# Changing a nanobody against a DUF2584 protein

The target is a DUF2584 domain-containing protein from the Terrabacteria group.

Target sequence: MGMPCEVNSILKLKPTQGYPTALKPEHSYIGQKEGYRLFPIDVPIPLVDQAWMAHADVIITKLTWAEGVTHLEFKLARLYPSPFSVKG

Starting nanobody, numbered sequentially rather than by an antibody scheme: QLQLVESGGGLVQAGGSLRLSCTASGFAAIMGWFRQGPGKEREFVASILWDGSKKYYADSVKGRFTISRDNAKNTLYLQMNSLKSEDTAVYYCAARGPGYEIGSTDPSDYKYWGKGTRVTVSS

Backbone model:
Amino acid sequence: MGMPCEVNSILKLKPTQGYPTALKPEHSYIGQKEGYRLFPIDVPIPLVDQAWMAHADVIITKLTWAEGVTHLEFKLARLYPSPFSVKG
Amino acid sequence: QLQLVESGGGLVQAGGSLRLSCTASGFAAIMGWFRQGPGKEREFVASILWDGSKKYYADSVKGRFTISRDNAKNTLYLQMNSLKSEDTAVYYCAARGPGYEIGSTDPSDYKYWGKGTRVTVSS
Repeated sequence: MGMPCEVNSILKLKPTQGYPTALKPEHSYIGQKEGYRLFPIDVPIPLVDQAWMAHADVIITKLTWAEGVTHLEFKLARLYPSPFSVKG
Repeated sequence: QLQLVESGGGLVQAGGSLRLSCTASGFAAIMGWFRQGPGKEREFVASILWDGSKKYYADSVKGRFTISRDNAKNTLYLQMNSLKSEDTAVYYCAARGPGYEIGSTDPSDYKYWGKGTRVTVSS
């Protein structure tokens, strides 16, 4: 592709960044990450917790850059039958 | 610790209007209004996302109440028009971070609360 950029293929969130307290399919949540970041929009990507475990797919439906922060709106698409580690 | 201070409550005749304000000591991802009428449980009135792009209203107030926020002043507003006697309540400003679903109406999902401002609607 044309210009190099870091497009994240997972959405990793700490609880303070908006990791959902309950994973409810078809419900929408917000997330926050420091800096201006790029994520795929309207496609499923893994939601990853602070322990690097993936439990569900989410679909990011809106991404906004404001005041040094990336704000995400995402929908929980499906829960995995078995969570998996995305480390290494 | 986020602090929330409501103002603007008072006595108003049915059919009248009133504007509530809530000043926050800092940023909150979602802010909202709840109310508690005499002998009733605290109930959801309205909520708004940080950027104002999504607003949620209880069915009982749709078309009469408007929520808004001014992030430069960390202030939340509730414009109440066409007031009815059943709108009589203590109105509470509430705030939460991310972690619960965006449109939640459950008071237990809100972490920060003001002390409330009383609205009395006379016939």

All structures and outcomes here are computed predictions, and none has been tested by experiment.

1. Introduced into the binder, I30K/K54Y gives a predicted affinity far below that of the starting design, our incumbent. In the incumbent, binder I30 rests against the target's own I30, and binder K54 forms a salt bridge with target E73. The variant has no reliable pose, so we can only infer the cause: a charge enters a nonpolar contact while another leaves a charge pair.

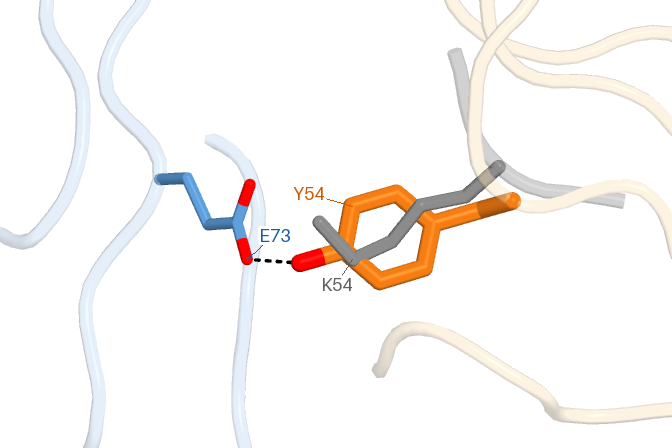
K54Y beside target E73, with the old side chain gray, the new one orange and the target blue. Here and below, any dashes link polar atoms that lie close in one sampled model; the text goes by what most predictions agree on, which may be fewer bonds.

2. For I30F/W50T/P98N, the predicted outcome is a large loss of affinity. Binder W50 ordinarily covers target T64, A66 and H71, and binder P98 meets target G18 and I30. Polar replacements probably give up useful packing, but this variant cannot be placed with confidence either, and the changes cannot be judged separately.

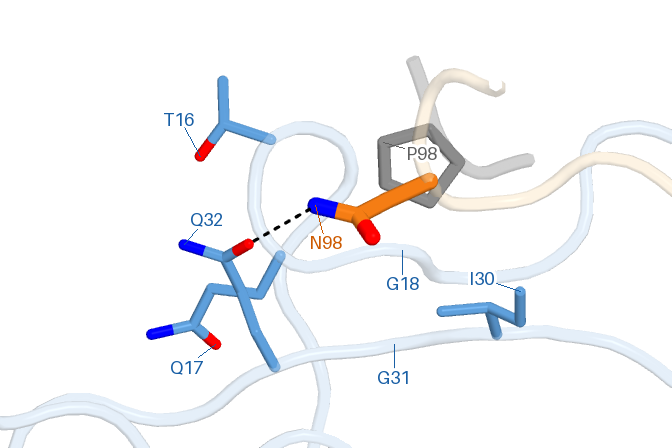
P98N with target T16, Q17, G18, I30, G31 and Q32.

3. The status of I30L/L49F/W50V: predicted affinity greatly diminished versus the incumbent. Binder I30 and L49 both touch target I30 beforehand, and no dependable pose emerges afterward. All three replacements are nonpolar, which suggests that size and shape matter here as well as hydrophobicity.

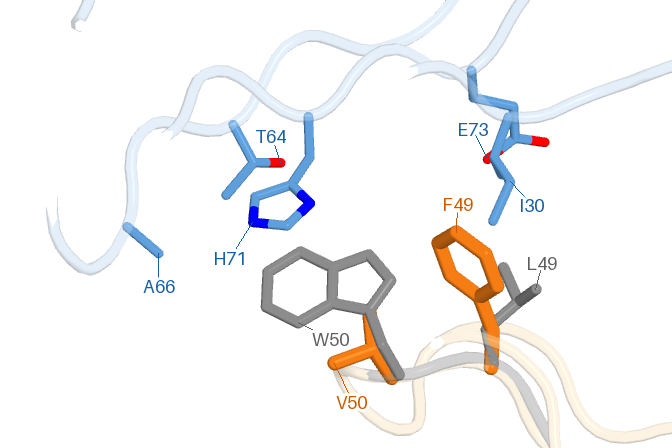
W50V and L49F, laid onto the earlier design's pose, with target I30, T64, A66, H71 and E73.

4. Introduced alone, K54G gives a lower predicted affinity. The lysine lies against target E73 and pairs with its charge, whereas glycine makes no lasting contact. That interaction seems worth keeping, although glycine may also loosen the backbone.

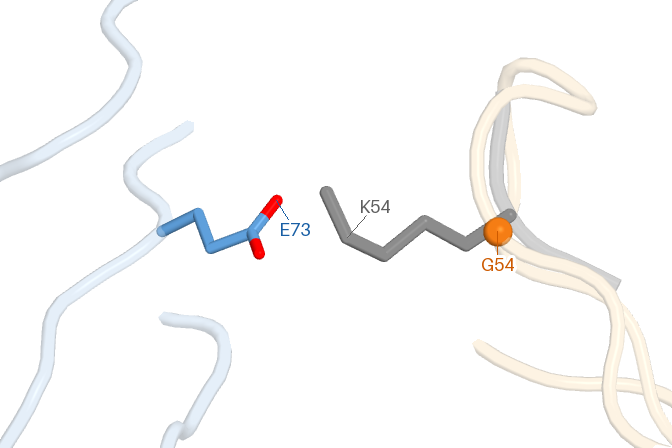
K54G beside target E73.

5. For D51E, the prediction is a large loss of affinity. Both acids form a salt bridge with target K62, but the surroundings shift. Binder W50, K54 and P98 lose their packing against target H71, E73 and I30, respectively, while binder F27 gains target H71 and binder E101 gains a hydrogen bond to target H27. Accommodating one extra methylene apparently disturbs the wider fit.

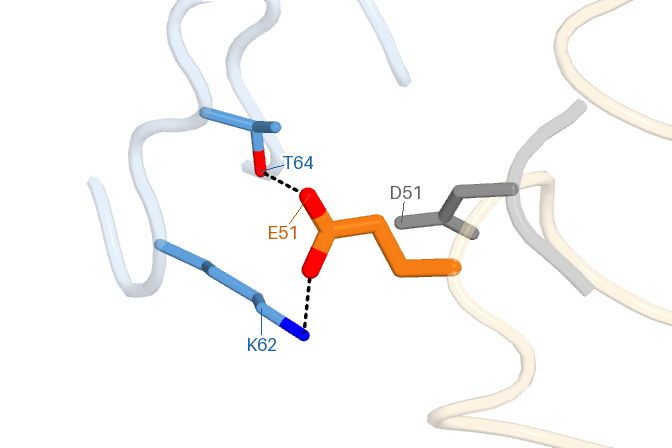
D51E with target K62 and T64.

6. The status of E101S: predicted affinity roughly retained, and the incumbent stays. Glutamate bridges to target K24 and lies against K24 and Y29. Serine instead touches target H27 and hydrogen bonds to it, so one set of contacts seems to compensate for the other.

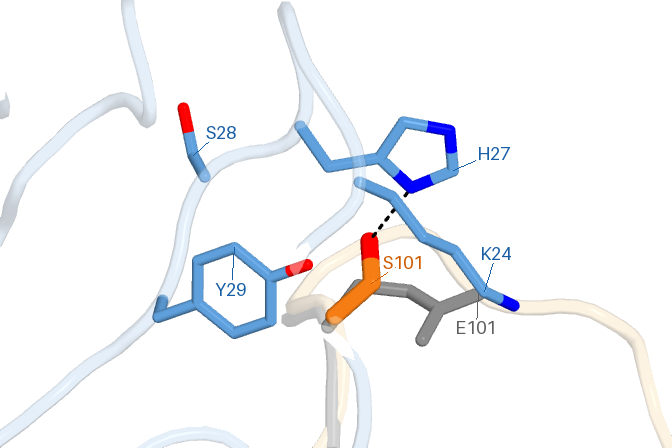
E101S with target K24, H27, S28 and Y29.

7. Introduced together, K54S/E101D/D106R gives a severely compromised predicted affinity. The incumbent's K54 and E101 pair with target E73 and K24, while its D106 has no regular partner. Losing the lysine is a plausible contributor, given variant 4, but there is no trustworthy pose in which to check.

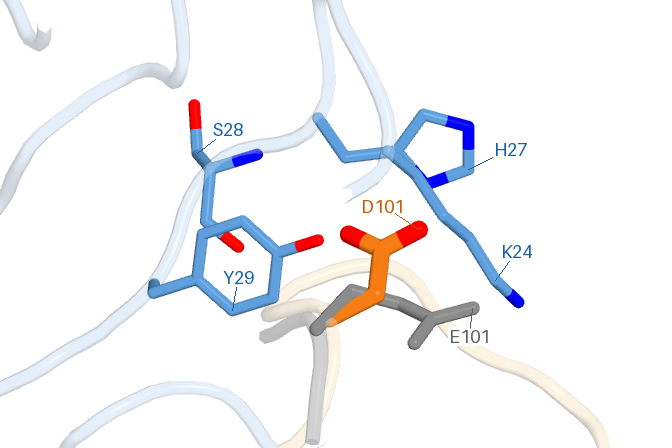
E101D with target K24, H27, S28 and Y29.

8. For L49I/P98L/E101D, the predicted outcome is a gain of affinity, and all three changes enter the incumbent. Binder I49 keeps the contact with target I30. Leucine 98 retains proline's partners and also reaches target Q17 and Q32. Aspartate 101 trades target K24 and Y29 for a hydrogen bond and packing with H27, and binder I102 also loses target Y29. Leucine's broader reach may explain the gain, but it is not tested alone.

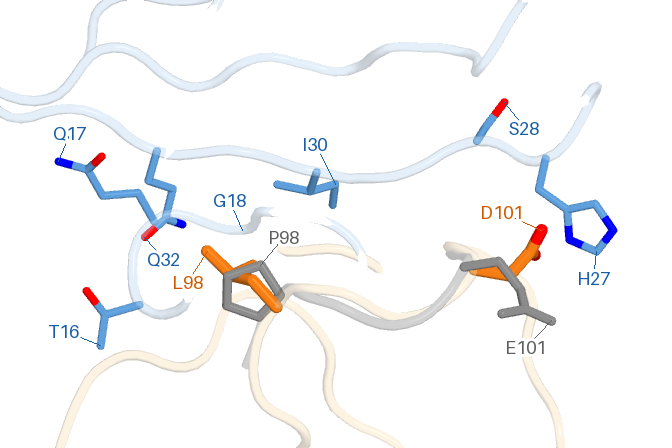
P98L and E101D with target T16, Q17, G18, H27, S28, I30 and Q32.

9. The status of L98F: predicted affinity about level with the incumbent, which keeps its leucine. The ring adds target G31 to the same partners, but binder I49 comes away from target I30. Extra bulk appears to bring no net benefit.

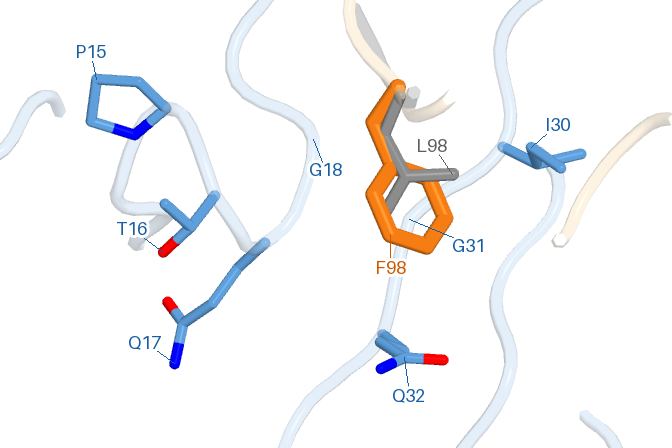
L98F with target P15, T16, Q17, G18, I30, G31 and Q32.

10. Introduced into the binder, I30A/Y110F improves predicted affinity, and we carry both forward. Alanine gives up the contact with target I30, and position 110 has no persistent target contact before or after. Binder W50 exchanges target A66 for I30, binder F27 reaches target Q32, and binder I102 regains target Y29. A smaller residue 30 may let its neighbors settle, though F110 could contribute indirectly.

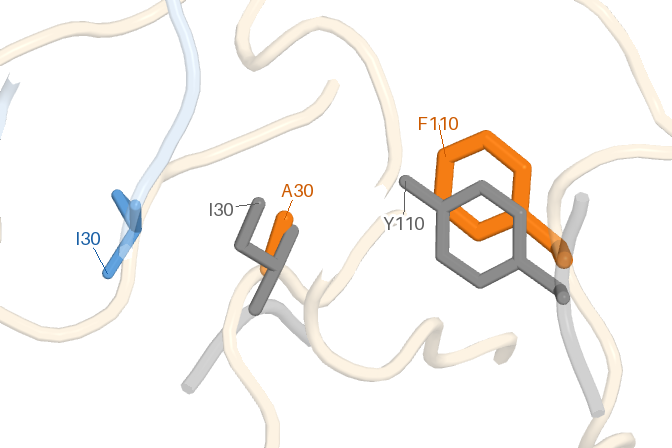
I30A and Y110F with target I30.

11. For R96A, the prediction is a gain of affinity, making this the incumbent. Neither residue holds on to the target, so the effect looks indirect. Binder G99 switches its backbone hydrogen bond from target T21 to I30, and binder L98 moves from target G18 to G31. Binder A29 picks up target I30 as binder F27 leaves target Q32. Removing the long arginine may let the binder loop lie better along the target strand.

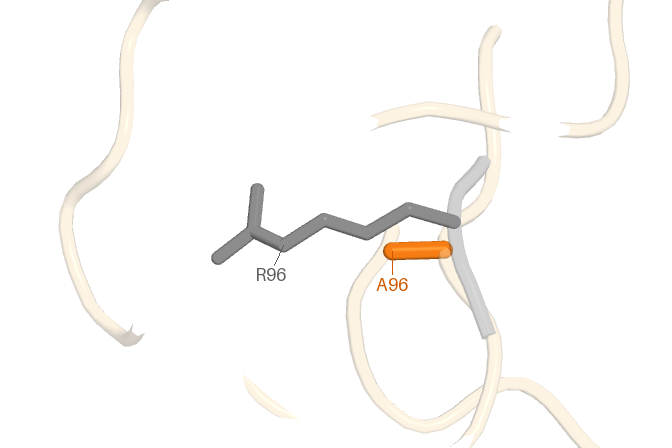
R96A, with no target residue near enough to be drawn.

12. The status of A30V/K54S/K55T: predicted affinity sharply diminished. Serine 54 only grazes target E73, where lysine made a salt bridge, and positions 30 and 55 have no stable target contact in either design. Binder G99 and Y100 engage target T21 again, while binder F27, A29 and L98 each lose a contact. Both the missing charge and this shift may contribute.

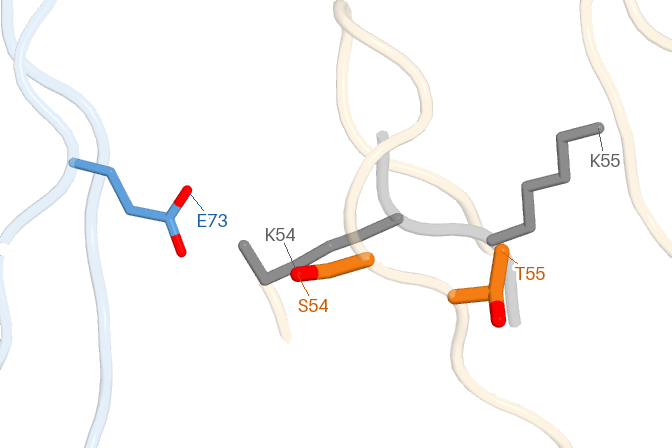
K54S and K55T with target E73.

13. Introduced together, S53D/K54R/Y100E gives a much weaker predicted affinity. Position 53 loses its hydrogen bond to target K62. Arginine 54 still pairs with target E73 but brings its positive charge close to target K62. Position 100 loses its backbone bond to target I30, and binder D109 replaces D101 as the partner of target K24. Any of these could matter, and keeping a positive residue 54 is evidently not enough.

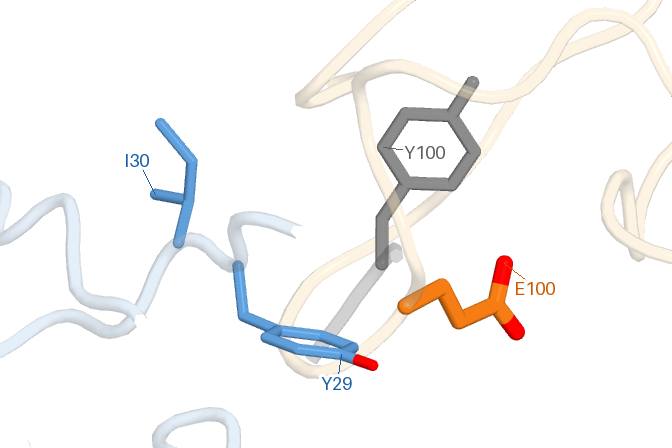
Y100E with target Y29 and I30.

14. For D51Q/S53R, the predicted outcome is a loss of affinity. Target K62 loses both its salt bridge and its hydrogen bond from these positions. Glutamine rests against target T64 instead, arginine finds no steady partner, and binder W50 slips off target I30. An acid and a small hydroxyl seem better suited to that lysine.

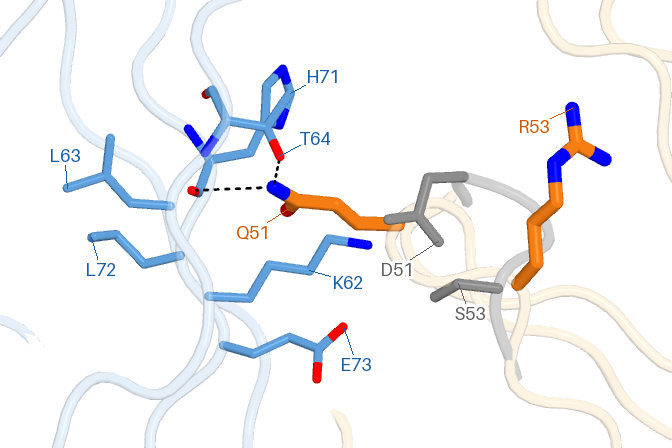
D51Q and S53R with target K62, L63, T64, H71, L72 and E73.

15. The status of D51E/D101S/I102S: predicted affinity far below the incumbent's. In the incumbent, D101 engages target K24, H27 and Y29, and I102 lies across target S28, Y29, I30 and E73. The variant has no convincing pose. Serine probably cannot replace isoleucine's nonpolar surface, but the change at 51 was already very costly alone.

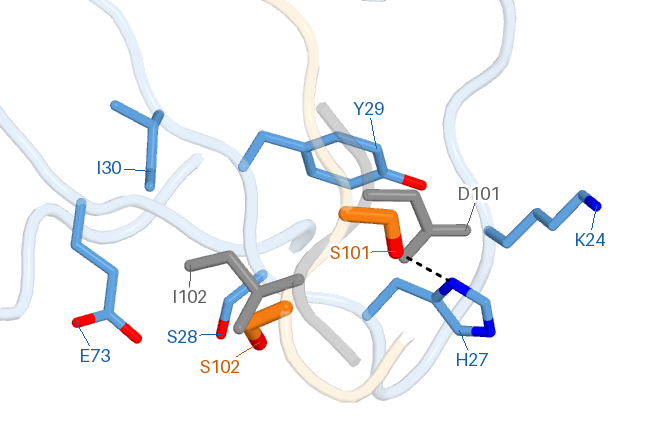
D101S and I102S with target K24, H27, S28, Y29, I30 and E73.

16. Introduced into the binder, F27P/Y100E gives a greatly reduced predicted affinity. Proline loses the ring's contact with target H71. As in variant 13, glutamate 100 only brushes the target, its backbone bond to target I30 is gone, and binder D101 parts from target K24. The side chain at 100 may help position the backbone, although neither variant isolates it.

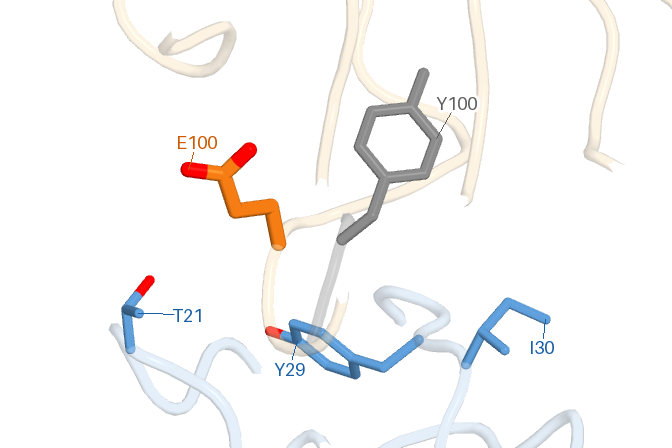
Y100E with target T21, Y29 and I30.

The best design overall is variant 11, which carries I30A/L49I/R96A/P98L/E101D/Y110F. Its predicted affinity is far better than the starting design's, and its interface is modelled with confidence.

Final sequence: QLQLVESGGGLVQAGGSLRLSCTASGFAAAMGWFRQGPGKEREFVASIIWDGSKKYYADSVKGRFTISRDNAKNTLYLQMNSLKSEDTAVYYCAAAGLGYDIGSTDPSDFKYWGKGTRVTVSS

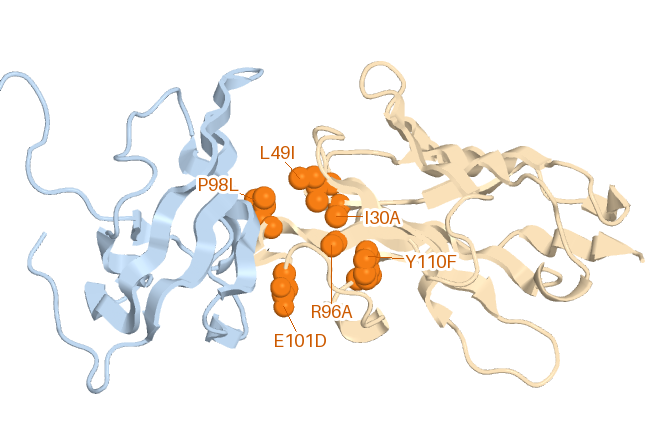
The whole final complex, with the target pale blue, the binder pale orange and side chains that differ from the start as orange spheres.

So what does this target want? The predictions favor nonpolar packing around target I30, supplied by binder A29, I49, W50, L98 and I102, with the rings of F27 and W50 against target H71. They also favor backbone pairing, from binder G99 and Y100 to target I30 and from binder I102 to target S28. For polar partners, they prefer aspartate 51 and serine 53 facing target K62, and lysine 54 facing target E73.

There is some latitude: position 101 accepts an acid or serine in the settings where those hold up, and 98 takes leucine or phenylalanine. Alanine is favored at 96, and at 30 alongside F110, without direct contact. The predictions argue against lengthening D51 or removing K54 and, on the weaker evidence of combined changes, against shrinking W50 or I102, replacing S53 with a charged residue, or putting glutamate at 100.